# Editing a minibinder against a phage tail assembly protein

An aspartate sat right beside a methionine on one helix of the target, placing a negative charge at the edge of a greasy patch. The target was a phage tail assembly protein from Novosphingobium, or possibly one domain of it, and the binder was a three-helix miniprotein of 77 residues. Every structure and binding effect described here was computed, and only experiments could confirm them.

Target sequence: MSRIFATHSLKYPLVRETRDAEGNEREEELKPAGFSVILRRPRGKDMRIMDRFEGQEIGGSIALIARISNLTEEETELLDAEDLGELGNVLGGSAAAGRGIGLTA

Starting binder: SNLTPAEDAWAFFQAEALILEVISLKIQLARVAGTGGAEERELERKFRDALRRIYGYIAVLSPRNRRRAERALGEVL

The predicted pose of the binder on its target:
């Protein structure tokens, strides 16, 4: 059973832009505003994904979020910047972290 | 560093996650720049707090992951 590390309710809908057959831009809503992003506790094997992204660390962080969340990698890449930032905040600064350096088991 | 490899990887990810928040806060600050008031001050406080937390993680990272985190942060500042 996966342990939940944090959750975040999206402030903005998660949308994908597409073009129809006539060349008009359309928005497709993949997740509504208020959707609950669930982040599980990562395991050591999850963390190794960061080694594949040396020099592209922002992309690595997005990939890891997708791996430990209920979002796909495409959905994670399409998040509004404010929602992505709040995911970063909850991952980086859990109040449950011990000893003041922010590590959690 | 005094961290095990698993602890180093976790601290490194937490620093990188906070860099995502820095990017978000820069965007939000740009939207309210020059308006003055409580929202701008609160975002500035959050920005400084995010940086302090990132440097806290950097202080304990392995040399390799410290350089990676510093490089990534420098690219967004």
């Amino acid at each position: 059973m996966s342990r939940i590390f944090a959750t975040h309710s999206l402030k903005y809908p998660l949308v994908r832009e597409t073009r129809d057959a006539e060349g008009n831009e359309r928005e497709e809503e993949l997740k509504p505003a208020g959707f609950s992003v669930i982040l599980r506790r990562p395991r050591g094997k999850d963390m190794r994904i960061m080694d594949r992204f040396e020099g592209q660390e922002i992309g690595g962080s997005i990939a890891l979020i997708a791996r430990i969340s209920n979002l796909t990698e495409e959905e994670t890449e399409l998040l509004d910047a404010e929602d992505l930032g709040e995911l970063g905040n909850v991952l980086g600064g859990s109040a449950a972290a011990g000893r003041g350096i922010g590590l959690t088991a | 560093s005094n961290l095990t490899p698993a602890e180093d990887a976790w601290a490194f990810f937490q620093a990188e996650a906070l860099i995502l928040e820095v990017i978000s806060l820069k965007i939000q600050l740009a939207r309210v720049a020059g308006t003055g008031g409580a929202e701008e001050r609160e975002l500035e406080r959050k920005f400084r707090d995010a940086l302090r937390r990132i440097y806290g993680y950097i202080a304990v990272l392995s040399p390799r992951n410290r350089r990676r985190a510093e490089r990534a942060l420098g690219e967004v500042l």

The binder's first helix lay across hydrophobic target residues such as M47, M50 and L91 and a stretch rich in glycine. Its second helix reached the target near N89 and G92, and its third faced that aspartate, D51, along with E54 and E57. A script chose the replacements, and each trial was built on the best design so far and compared with it.

Trial 1. Y57K replaced a tyrosine on the binder's second helix that hydrogen-bonded to the backbone of target G92 and packed against I101. Predicted affinity rose, and K57 was carried forward. The lysine only grazed G92, while the hydrogen bond to target N89 passed from binder R53 to binder E21. These contacts offered no clear explanation for the gain.

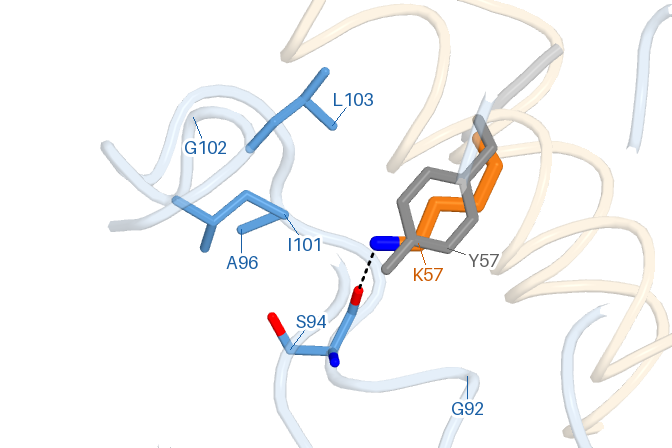
Y57K near target G92 and I101, with the old side chain in gray, the new one in orange and target residues in blue. These views use one predicted model apiece and draw its polar contacts as dashes; the text goes by what most predictions agree on, which may be fewer bonds.

Trial 2. On the binder's first helix, E21Y exchanged a glutamate that rested on target G85 and N89 and hydrogen-bonded to the latter. Predicted binding was sharply reduced, and E21 stayed. The variant could not be placed on the target with confidence. Perhaps the larger ring was hard to accommodate alongside the rest of this interface.

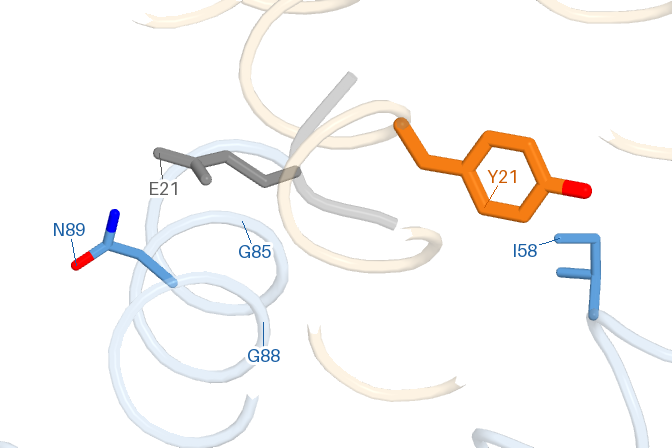
E21Y with target G85, G88 and N89.

Trial 3. Q28N shortened a glutamine on the first helix that packed against target E82. The variant was predicted to bind far worse and was dropped. The binder shifted position, and N28 made no lasting contact. Asparagine has the same amide as glutamine on a chain one carbon shorter, so lost reach may have been the problem; it is also less suited to a helix.

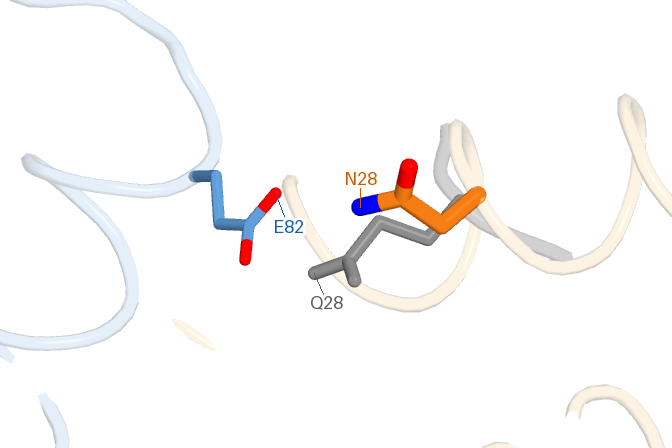
Q28N and target E82.

Trial 4. N65Y put a tyrosine on the third helix, where the asparagine had no consistent contact with the target. Predicted binding improved, and Y65 joined the best design so far. The tyrosine hydrogen-bonded to target D51, while binder F13 picked up target M50 and binder A72 met target E57. The new bond may have helped, but so might these wider adjustments or the removal of asparagine from a helix.

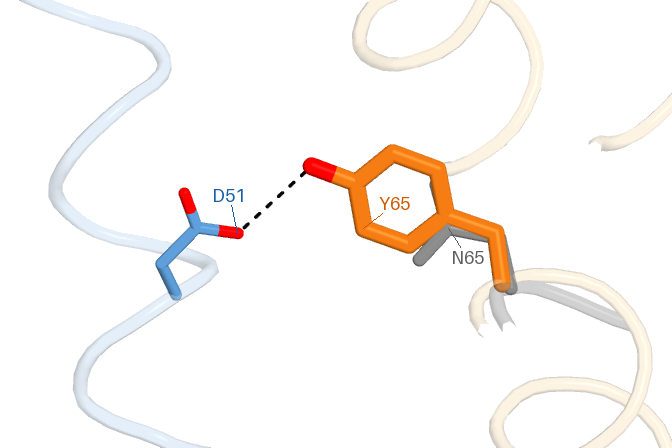
N65Y and target D51.

Trial 5. E21Y was tried on the design carrying Y65, in which the glutamate still lay against target G85 and N89 and hydrogen-bonded to N89. Predicted affinity fell steeply, so the replacement was discarded. Once more, no reliable bound arrangement emerged. The change on the third helix was evidently not enough to make this tyrosine acceptable.

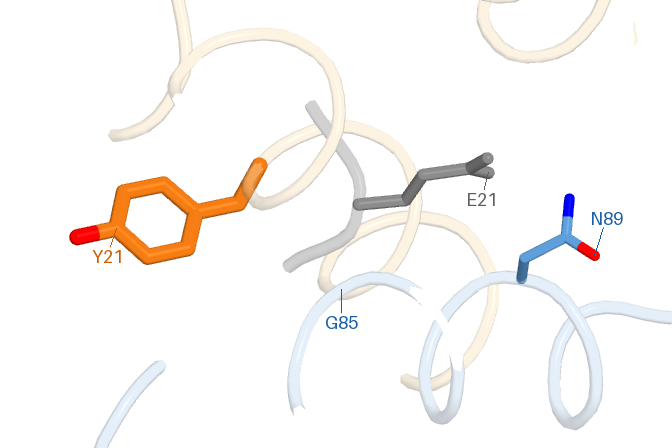
E21Y beside target G85 and N89.

Trial 6. K57F returned a ring to the second helix, replacing the lysine that just brushed target G92. Predicted binding was essentially unchanged, and K57 was retained. The phenylalanine packed against target G98 and I101, and the hydrogen bond to N89 went back from binder E21 to R53. Since lysine and phenylalanine fared alike, neither positive charge nor contact with I101 seemed decisive here.

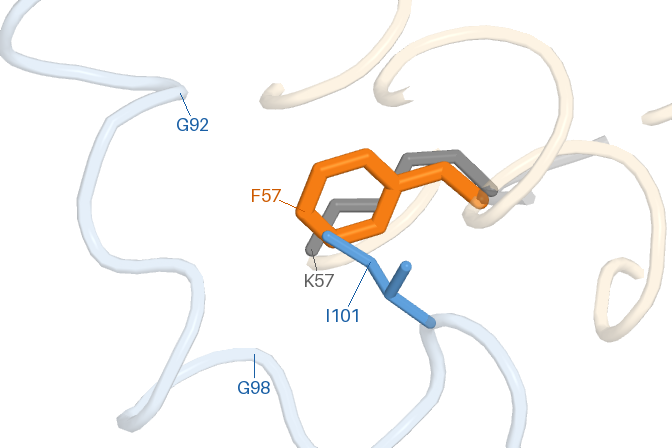
K57F with target G92, G98 and I101.

Trial 7. W10F/E21Y changed two sites on the first helix. The tryptophan had packed against target F5, P42, M47 and L103, and the glutamate had touched G85 and hydrogen-bonded to N89. The pair was predicted to bind better, and both replacements were carried forward. F10 settled against target F5, R41 and P42, Y21 lay on G85 and N89, and binder R53 regained its hydrogen bond to N89. Only W10F separated this design from that of trial 5, so the smaller ring may have let the helix sit in a way that accommodated Y21. W10F was not tested alone, leaving each replacement's share of the gain unknown.

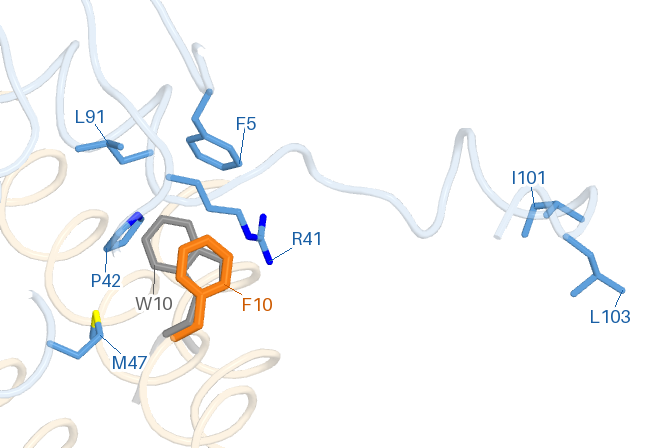
W10F among target F5, R41, P42, M47 and L103.

Trial 8. F10W/Q28R restored tryptophan where the phenylalanine touched target F5, R41 and P42, and put arginine in place of the glutamine against target E82. Predicted affinity dropped heavily, and neither was kept. The model found no convincing placement, although arginine might have been expected to pair with E82. The result fitted the earlier trouble with W10 and Y21 together, but Q28R could also have contributed.

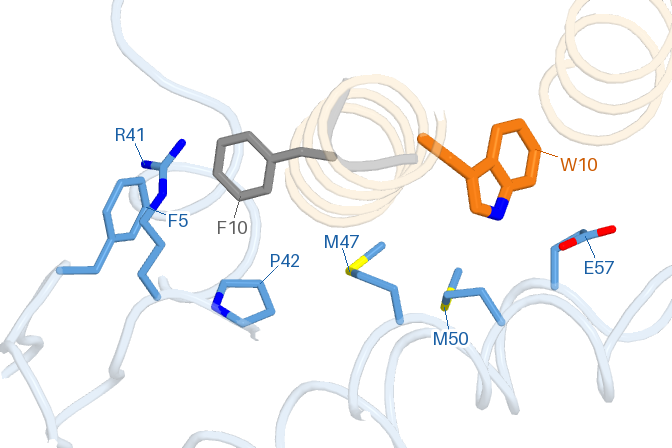
F10W with target F5, R41, P42 and M47.

Trial 9. Y65H swapped the third-helix tyrosine that hydrogen-bonded to target D51 for a smaller polar ring. Predicted binding held about level, and Y65 remained. The histidine had no stable contact with the target. The bond to D51 therefore looked dispensable in this design, which cautioned against crediting it with the whole gain in trial 4.

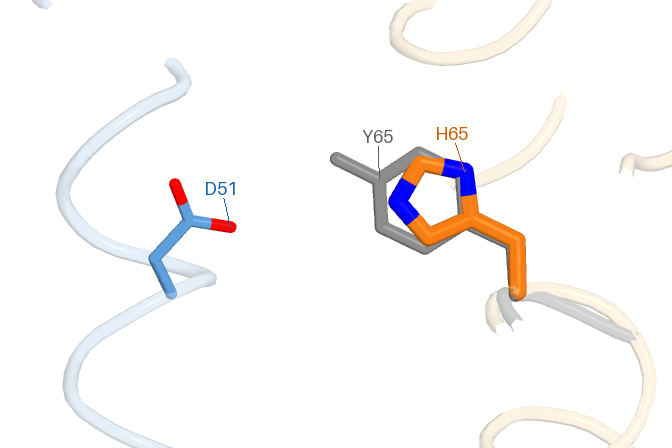
Y65H and target D51.

Trial 10. F10Y added a hydroxyl to the binder ring that sat against target F5, R41 and P42. This design was predicted to bind much worse and was set aside. The binder moved, taking Y10 to a different patch at target I58 and A81, and binder Q14 lost its hydrogen bond to the backbone of target L91. The original spot may have lacked either room or a polar partner for the hydroxyl.

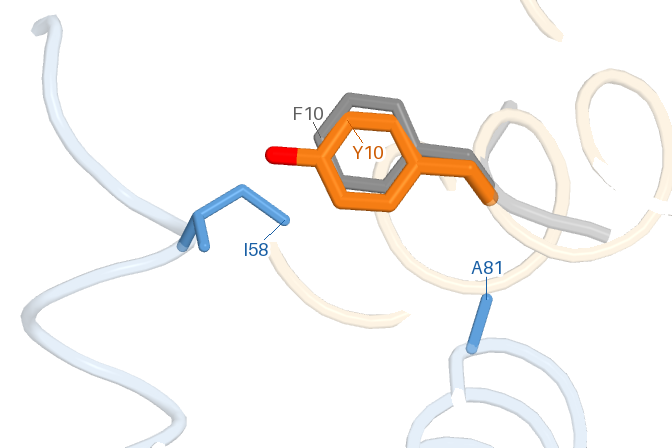
F10Y with target I58 and A81.

Trial 11. F13L replaced a first-helix phenylalanine nestled among target P42, M47, L64, I68 and L91. There was little change in predicted affinity, so F13 stayed. Leucine kept all of those partners except I68, while binder F10 gained target M47 and binder A17 gained L91. This pocket appeared to accept hydrophobic bulk with or without an aromatic ring.

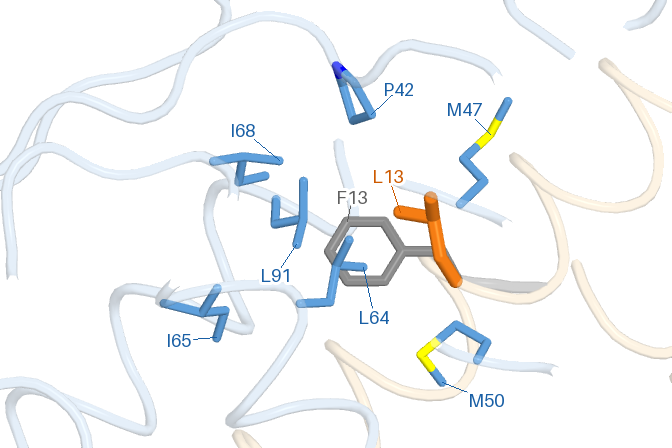
F13L among target P42, M47, L64, I68 and L91.

Trial 12. R64H/R68N removed two arginines from the third helix. R64 had formed salt bridges with target D51 and E54, and R68 had paired with D51 and E57 and hydrogen-bonded to the backbone of M50. Predicted binding was reduced, and the arginines were retained. H64 made a hydrogen bond to E54, N68 only skimmed E54 and E57, and binder R71 formed a salt bridge with E57. Shorter, largely neutral side chains probably matched the acidic patch less well, though the cost could not be divided between them.

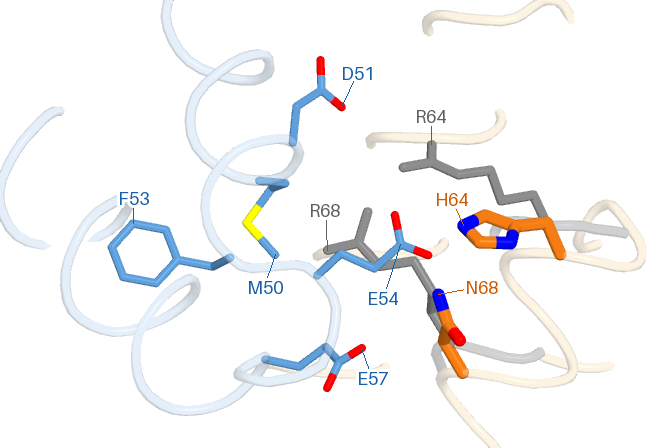
R64H/R68N facing target M50, D51, E54 and E57.

Trial 13. A17L/Y21A enlarged the alanine resting on target G88 and trimmed the tyrosine lying on G85 and N89, one helical turn away. Predicted affinity fell a long way, and the pair was dropped. No dependable complex was modelled. Glycine lets a neighboring helix come very close, so leucine may have crowded G88, or alanine may have left G85 and N89 uncovered; the trial could not separate these possibilities.

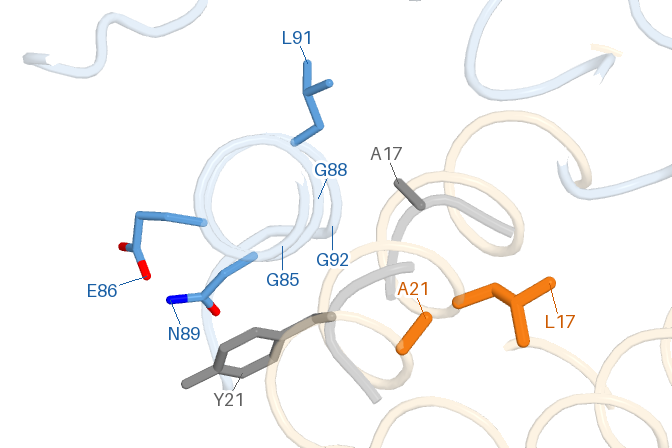
A17L/Y21A with target G85, G88 and N89.

Trial 14. E16F/Y21M replaced a first-helix glutamate that packed on target M50 and lay near the like-charged E57, together with the tyrosine on G85 and N89. The variant was predicted to bind worse and was not kept. Both new side chains touched the same target residues as before, but binder R31 lost its salt bridge with target E82 and binder L20 lost target I58. Removing a possible charge repulsion thus brought no net benefit in this pair, perhaps because packing changed along the helix.

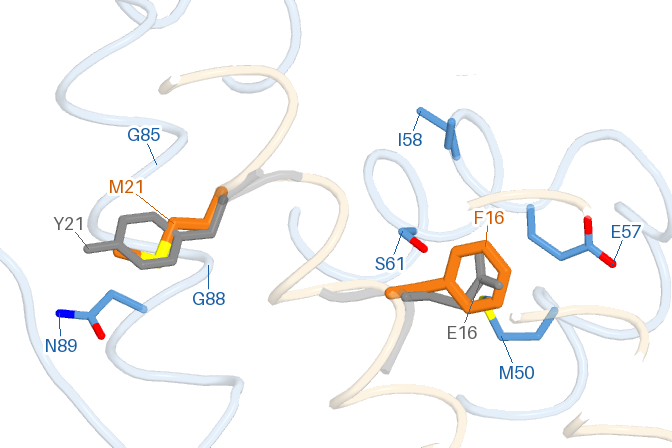
E16F/Y21M with target M50, E57, G85 and N89.

Trial 15. R64A cut back the third-helix arginine that formed salt bridges with target D51 and E54. A large fall in predicted affinity followed, and R64 stayed. The binder no longer had a well-defined position on the target. This single replacement suggested that R64 helped anchor the complex. Histidine had been less costly in trial 12, even alongside R68N, possibly because it could still hydrogen-bond to E54.

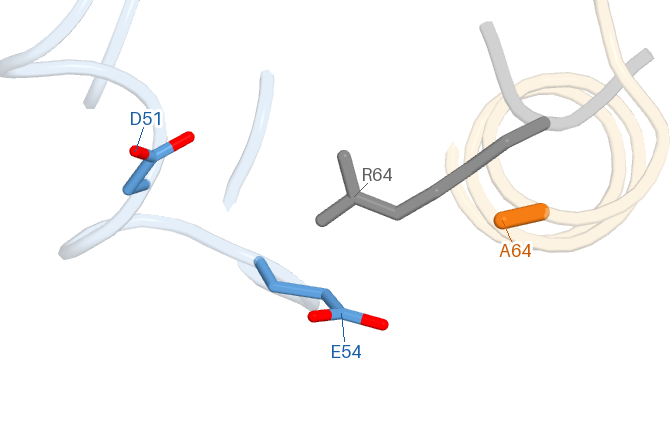
R64A opposite target D51 and E54.

Trial 16. A9I enlarged an alanine near the start of the first helix that touched target M47. Predicted binding was much the same, and A9 was retained. Isoleucine also packed against M47 and found no further partner. The position seemed to have room for extra bulk but little use for it.

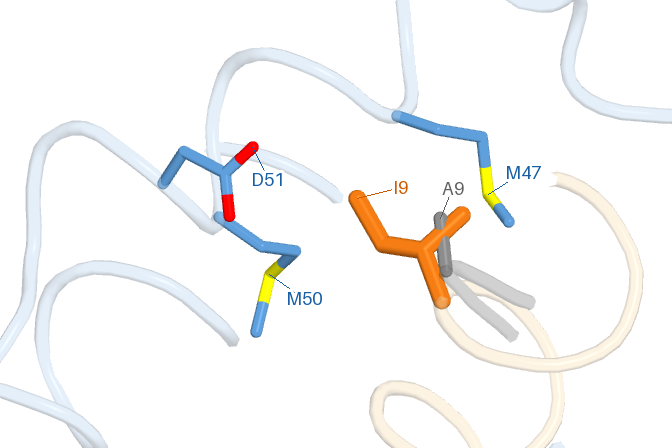
A9I near target M47, M50 and D51.

Trial 17. L20M replaced a leucine in the middle of the first helix that packed against target I58, S61 and L84. Predicted binding was greatly reduced, and L20 stayed. The binder shifted, with the methionine meeting target M50, S61 and L91, and the salt bridge from binder R31 to target E82 was lost. Leucine's compact, branched shape may have held the helix in place better than a longer, more flexible chain.

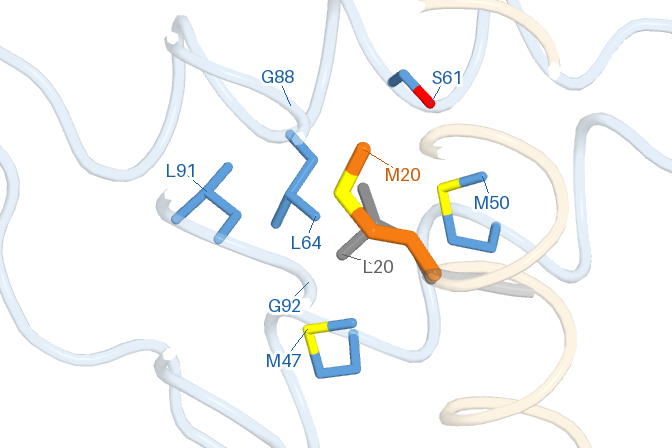
L20M with target M50, S61 and L91.

The best design overall came from trial 7 and carried W10F/E21Y/Y57K/N65Y. It was predicted to bind far better than the starting binder, and its interface was modelled with confidence.

Final binder: SNLTPAEDAFAFFQAEALILYVISLKIQLARVAGTGGAEERELERKFRDALRRIYGKIAVLSPRYRRRAERALGEVL

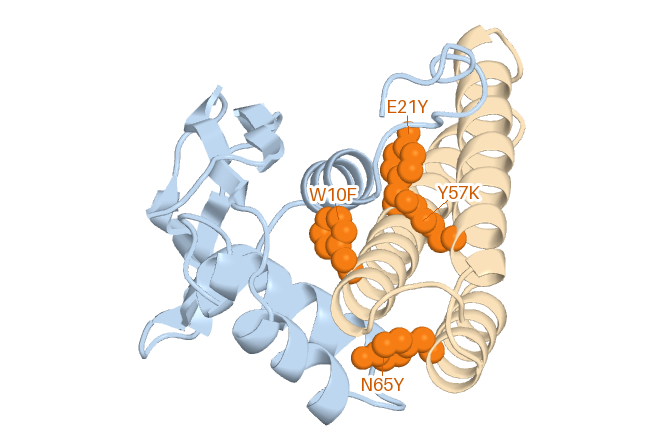
The whole final complex, with the target in pale blue, the binder in pale orange and side chains that differ from the start as orange spheres.

For this target, the predictions favored a closely fitted hydrophobic first helix. Binder position 10 did best with phenylalanine against target F5, R41 and P42, position 13 took phenylalanine or leucine in the pocket around M47 and L91, and position 20 preferred leucine to methionine against I58, S61 and L84. Tyrosine at 21 suited target G85 and N89, but only in company with F10. Keeping alanine at 17, opposite target G88, looked prudent, though the evidence came from a paired replacement.

Around that core, the predictions favored arginines at binder positions 64 and 68 facing the target's acidic D51, E54 and E57, with the clearest evidence for R64, and glutamine at 28 against target E82. There was more freedom at 9 (alanine or isoleucine), 57 (lysine or phenylalanine) and 65 (tyrosine or histidine). They argued against tyrosine at 10, tryptophan at 10 combined with Y21, shortening Q28 to asparagine, and stripping positive charge from the residues facing the acidic patch.